Designing a nanobody against yeast PCC1

The starting design is a nanobody of 123 residues with no reliably predicted position on its target, the PCC1 subunit of the Saccharomyces cerevisiae EKC/KEOPS complex. Every structure and outcome here comes from computation, with nothing measured in an assay.

The target sequence: MTSKREKSLDHTLELKIPFETERQATIATKVLSPDPILKPQDFQVDYSSEKNVMLVQFRSIDDRVLRVGVSSIIDSIKTIVEAMDVLS

The starting nanobody: QVQLQESGGGLVQPGGSLRLSCAASGFTYSRALWGWVRQAPGEGREWVSAIITSDGERYYADSVKGRFTIARDNVKNTLYLLMDSLKSDDTAVYYCARIDVPYRYFPGTSDYWGQGTQVTVSS

Residues are numbered sequentially along each chain, not by an antibody scheme. Each trial changes the binder and is compared with the working design, the best so far.

1. What does Pro102Arg/Gly108Thr do in CDR3, the third binding loop? The pair is predicted to bind better and becomes the working design. The nanobody now has a definite placement, although Arg102 makes no lasting target contact and Thr108 only grazes target Ser76. Replacing a rigid proline and a flexible glycine may reshape the loop, but neither change can be credited alone.

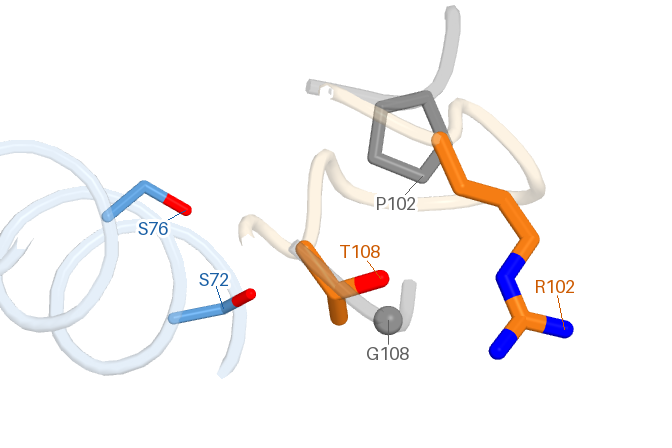
Gly108Thr and Pro102Arg, with the old binder laid onto the new pose, old side chains gray, new ones orange, and target Ser72 and Ser76 blue. Only one of the repeated predictions is pictured each time, with dashes for its possible hydrogen bonds; the text counts only contacts that most of the models share.

2. How does Tyr59Gly/Thr109Tyr fare, removing a ring from CDR2 and adding one to CDR3? It ranks far lower and is dropped. Binder Tyr59 lay against target Arg23 and Ile27 and hydrogen-bonded to Lys30, while binder Thr109 rested on target Ser76 and Thr79. Now the nanobody cannot be placed reliably, perhaps through lost packing, crowding or both.

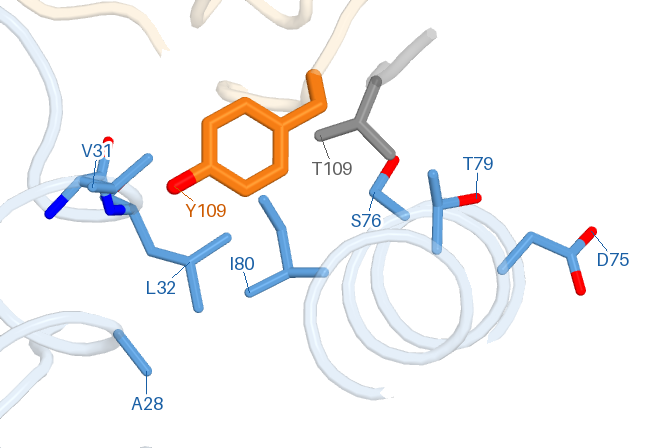
Thr109Tyr, with target residues including Ser76, Thr79 and Ile80.

3. What about Leu33Trp/Tyr59Met, in CDR1 and CDR2? The ranking hardly moves, and the working design stays. The nanobody shifts: its residue 33 leaves target Ile27 and Val31 for Ile80, Ala83, Met84 and Leu87. Binder Met59 keeps target Ile27 and reaches Leu87 and Ser88, but loses Arg23 and the hydrogen bond to Lys30. New hydrophobic packing seems to offset the losses.

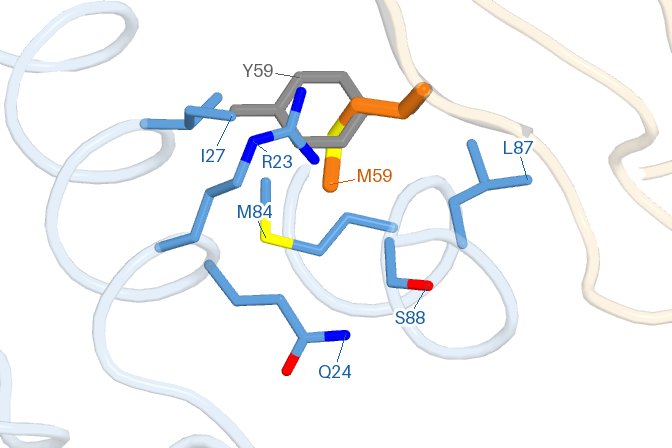
Tyr59Met, old binder overlaid on the new pose, with target Arg23, Ile27, Leu87 and Ser88.

4. Where does Phe106Ser/Thr109His take CDR3? The modelled interface deteriorates, so both changes are discarded. Binder Phe106 covered target Phe43, Val68, Gly69 and Ser72, whereas serine reaches only Val68. In the shifted pose, binder His109 hydrogen-bonds to target Ser76 and Thr79, which may not repay the loss of aromatic packing.

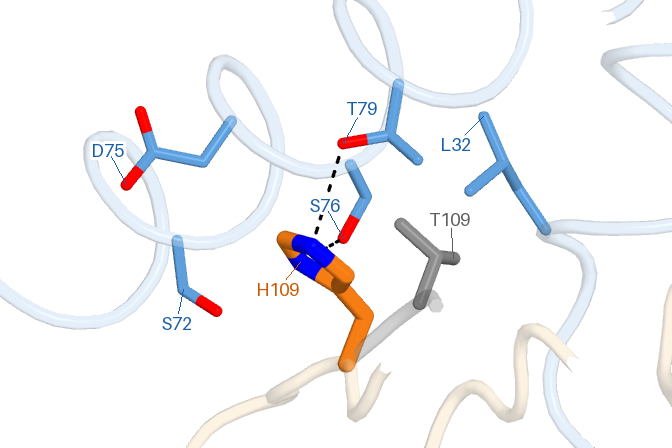
Thr109His, with target residues including Asp75, Ser76 and Thr79.

5. And Thr109Lys on its own? It is expected to be a weaker binder and is set aside. Threonine sat against target Ser76 and Thr79, but lysine finds no steady partner and the nanobody moves. A long, charged side chain probably fits poorly against this helix.

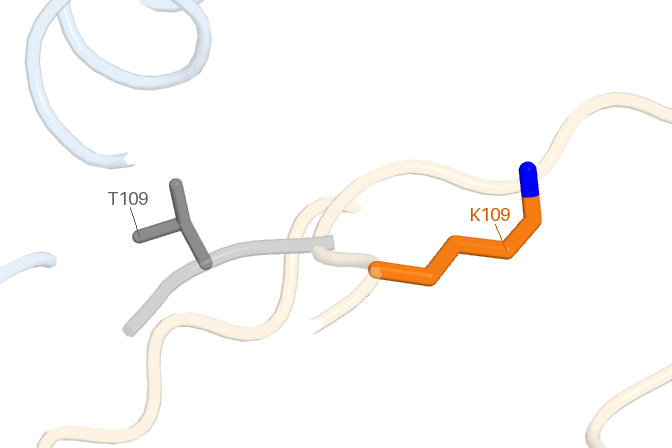
Thr109Lys, old binder overlaid on the new pose, with no target residue near enough to draw.

6. What follows from Asp111Leu, late in CDR3? The modelled interface improves, and the change is kept. Aspartate touched target Thr79, while leucine rests on Ala83, whose methyl group plausibly prefers a nonpolar neighbour. Other contacts rearrange, with binder Asp55 gaining a salt bridge to target Lys30.

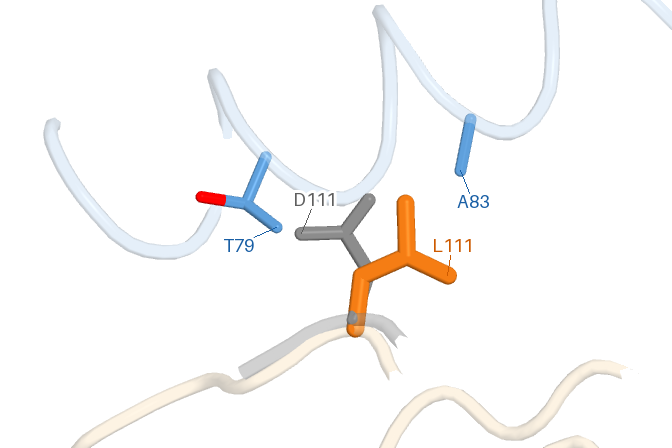
Asp111Leu, with target Thr79 and Ala83.

7. How does the design respond to Arg31Tyr/Tyr59Gln, in CDR1 and CDR2? It is predicted to bind far worse, and the pair is dropped. Binder Arg31 formed a salt bridge with target Asp35 and hydrogen bonds to the backbone of Ser33 and Pro34; tyrosine holds on to nothing. Binder Gln59 hydrogen-bonds to target Arg23 but gives up the ring's packing there and on Ile27. Either loss could matter.

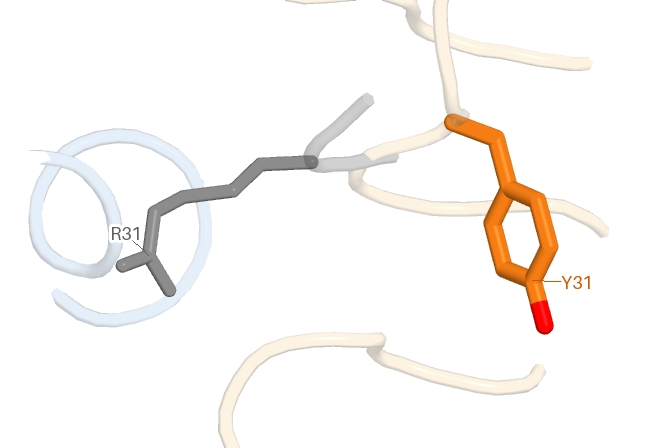
Arg31Tyr, old binder overlaid on the new pose, with no target residue within drawing range.

8. What happens with Pro107Tyr/Thr109Ile in CDR3? The design ranks much lower and is not kept. Binder Pro107 lay on target Ile73 with a backbone hydrogen bond to Ser72, and binder Thr109 hydrogen-bonded to target Ser76. No dependable pose remains, suggesting that this stretch needs proline's shape, small side chains or both.

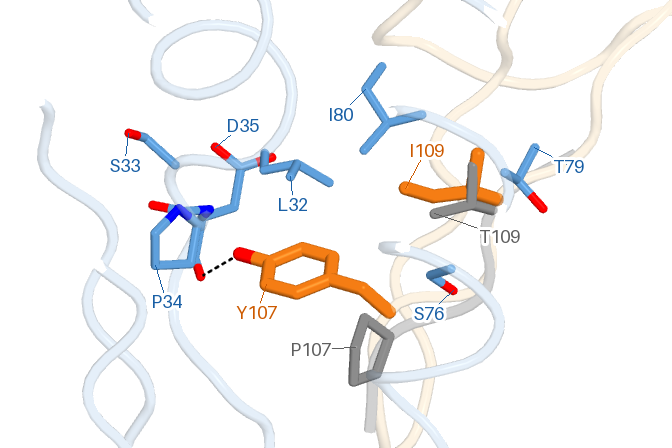
Pro107Tyr and Thr109Ile, with target residues including Leu32, Pro34, Ser76 and Ile80.

9. What is the effect of Thr109Ala? Predicted binding is about the same, so threonine stays. Alanine loses target Ile80 but still touches Ser76 and Thr79, and it hydrogen-bonds to Ser76 through its backbone. The threonine hydroxyl therefore looks dispensable.

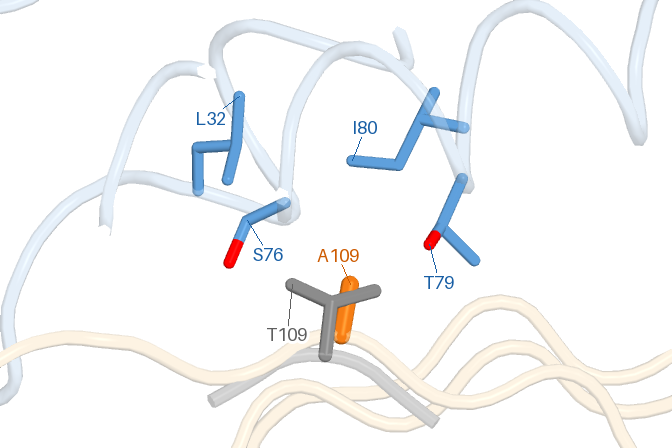
Thr109Ala, with target Leu32, Ser76, Thr79 and Ile80.

10. What does Asp100Gln do by removing a charge from CDR3? It ranks slightly higher and joins the working design. Neither side chain has a stable target contact, so the contacts do not explain this small gain.

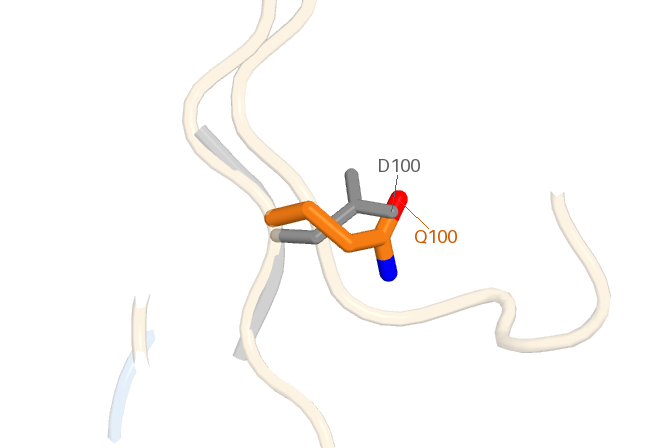
Asp100Gln, with no target residue close enough to draw.

11. What if Leu111Asp restores the starting residue? The design is predicted to bind worse, and leucine remains. Aspartate touches target Thr79 as well as Ala83, but the salt bridge from binder Asp55 to target Lys30 disappears. This agrees with trial 6 and suggests that nonpolar character matters more here than touching another residue.

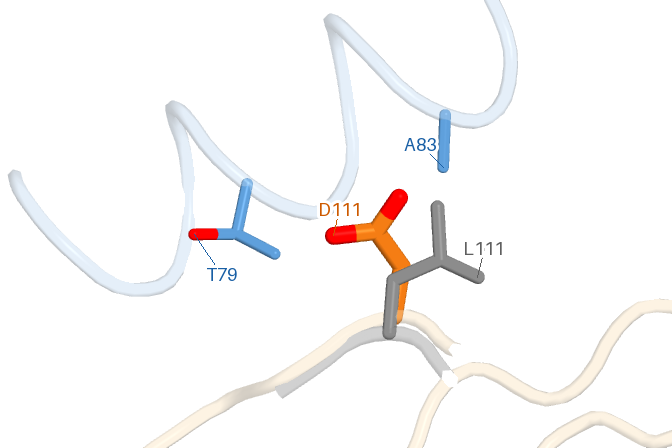
Leu111Asp, with target Thr79 and Ala83.

12. How does Glu57Ser play out in CDR2? The modelled interface holds level, leaving the working design as it is. The salt bridge to target Lys30 becomes a hydrogen bond, which, with some new packing elsewhere, apparently serves about as well.

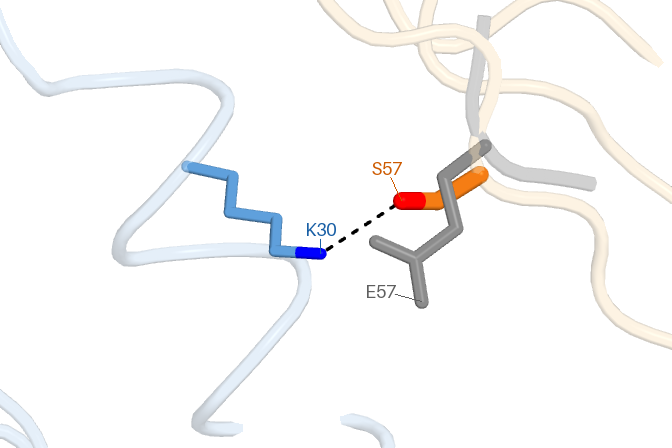
Glu57Ser, with target Lys30.

13. What comes of Arg31His in CDR1? It ranks about the same and is not adopted. Histidine keeps the hydrogen bond to the backbone of target Ser33 and adds one to Asp35, while losing Lys30 and Val31. A different hydrogen-bonding side chain can seemingly serve this target loop.

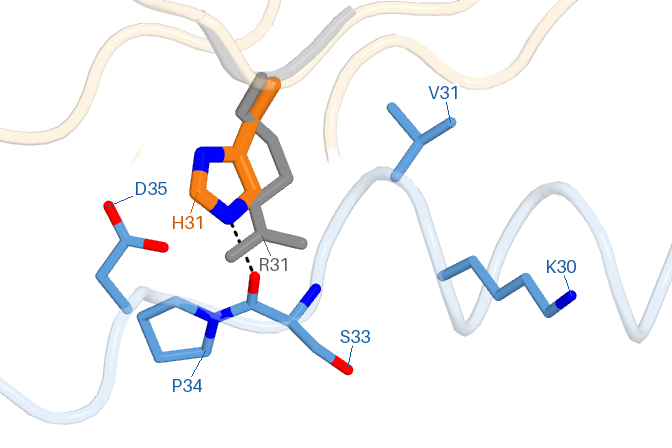
Arg31His, with target Lys30, Val31, Ser33, Pro34 and Asp35.

14. What if Ile99Val/Thr109Ala shortens two CDR3 side chains? A weaker binder is expected, and the pair is dropped. Binder Ile99 pressed on target Ala83, whereas valine only brushes Ile80 and Ala83. Binder Ala109 retains threonine's packing partners. Since Thr109Ala alone is neutral in trial 9, on a nearly identical design, the valine is the likelier cause.

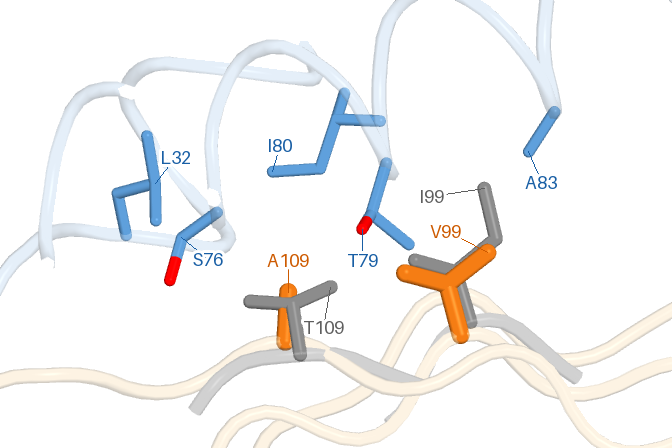
Thr109Ala and Ile99Val, with target residues including Ser76, Ile80 and Ala83.

15. And Ile52Val/Thr109Val, in CDR2 and CDR3? Predicted binding is essentially unchanged, so neither is carried forward. Binder Val52 keeps target Lys30 but loses Ile27. Binder Val109, shaped like threonine, preserves the packing on target Ser76, Thr79 and Ile80 without the hydrogen bond. Gains elsewhere may balance these losses.

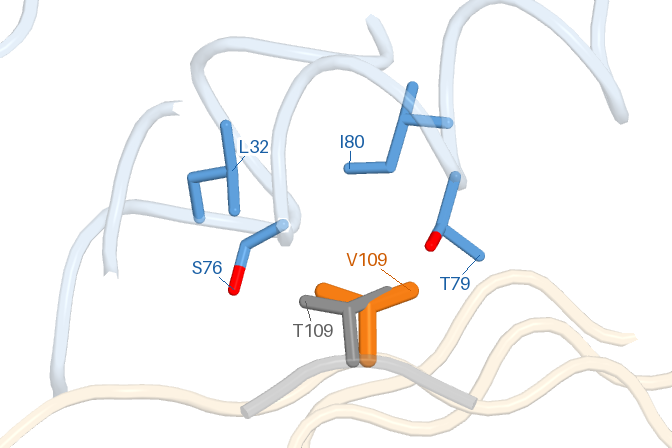
Thr109Val, with target Leu32, Ser76, Thr79 and Ile80.

16. How does Glu57Trp compare? The modelled interface deteriorates slightly, and glutamate stays. Tryptophan trades the salt bridge to target Lys30 for packing on Ile27 and Lys30, while binder Tyr59 loses target Ile27. The large ring may be competing with its neighbour.

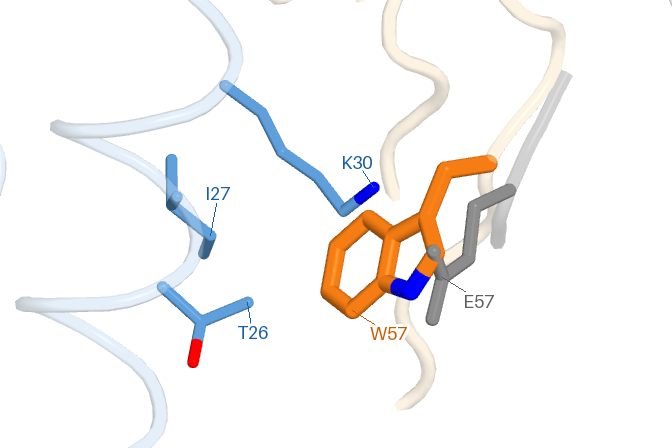
Glu57Trp, with target Thr26, Ile27 and Lys30.

17. What does Glu57Gln/Tyr105Lys do across CDR2 and CDR3? It is predicted to bind slightly better, and both changes are kept. Binder Gln57 loses the salt bridge and only skims target Lys30. Binder Lys105 still lies on target Pro40 and replaces tyrosine's hydrogen bond to Asp42 with a salt bridge. That charge pair is a plausible benefit, though neither change is tested alone.

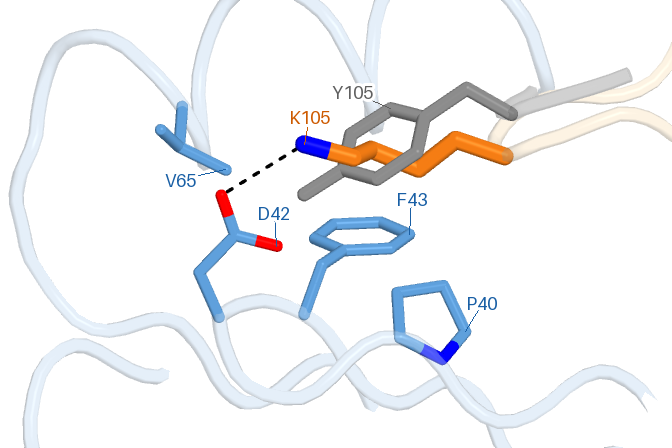
Tyr105Lys, with target Pro40, Asp42, Phe43 and Val65.

The best design carries Glu57Gln/Asp100Gln/Pro102Arg/Tyr105Lys/Gly108Thr/Asp111Leu. It ranks far higher than the start, and its interface is predicted with moderate confidence.

Its sequence: QVQLQESGGGLVQPGGSLRLSCAASGFTYSRALWGWVRQAPGEGREWVSAIITSDGQRYYADSVKGRFTIARDNVKNTLYLLMDSLKSDDTAVYYCARIQVRYRKFPTTSLYWGQGTQVTVSS

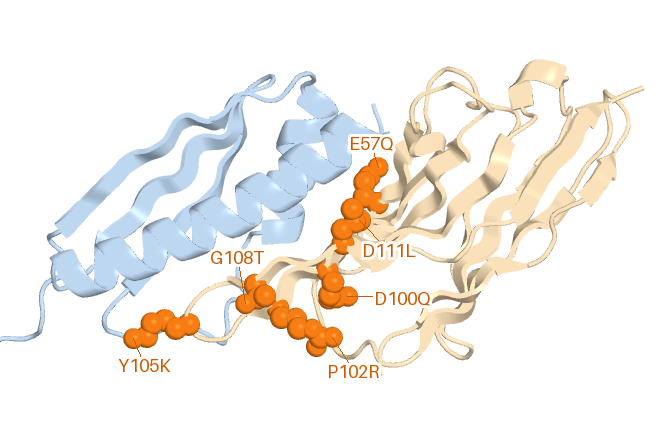
The whole final complex, with the target pale blue, the binder pale orange and side chains that differ from the start as orange spheres.

What does PCC1 want from a binder? The predictions favor a CDR3 that fits closely against its helices: aromatic Phe106 by target Val68 and neighbouring Phe43, Pro107 on target Ile73, a compact residue at 109 by target Ser76, and hydrophobic Ile99 and Leu111 on target Ala83. Binder Leu33, Ile52 and Tyr59 cover target Ile27, while framework Arg45 and Trp47 rest on target Val86 and Leu87.

Around this packing, the predictions favor polar partners: binder Asp55 for target Lys30, binder Lys105 for target Asp42, and arginine or histidine at binder position 31 for the backbone of target Ser33. They also favor keeping binder Arg102 and Thr108 together, despite their scant contact. They argue against lysine at binder position 109, aspartate at 111 and, mildly, tryptophan at 57. On the less certain evidence of paired changes, they also discourage other bulky residues at 109, shrinking 99 or 106, tyrosine at 31 or 107, and glycine or glutamine at 59.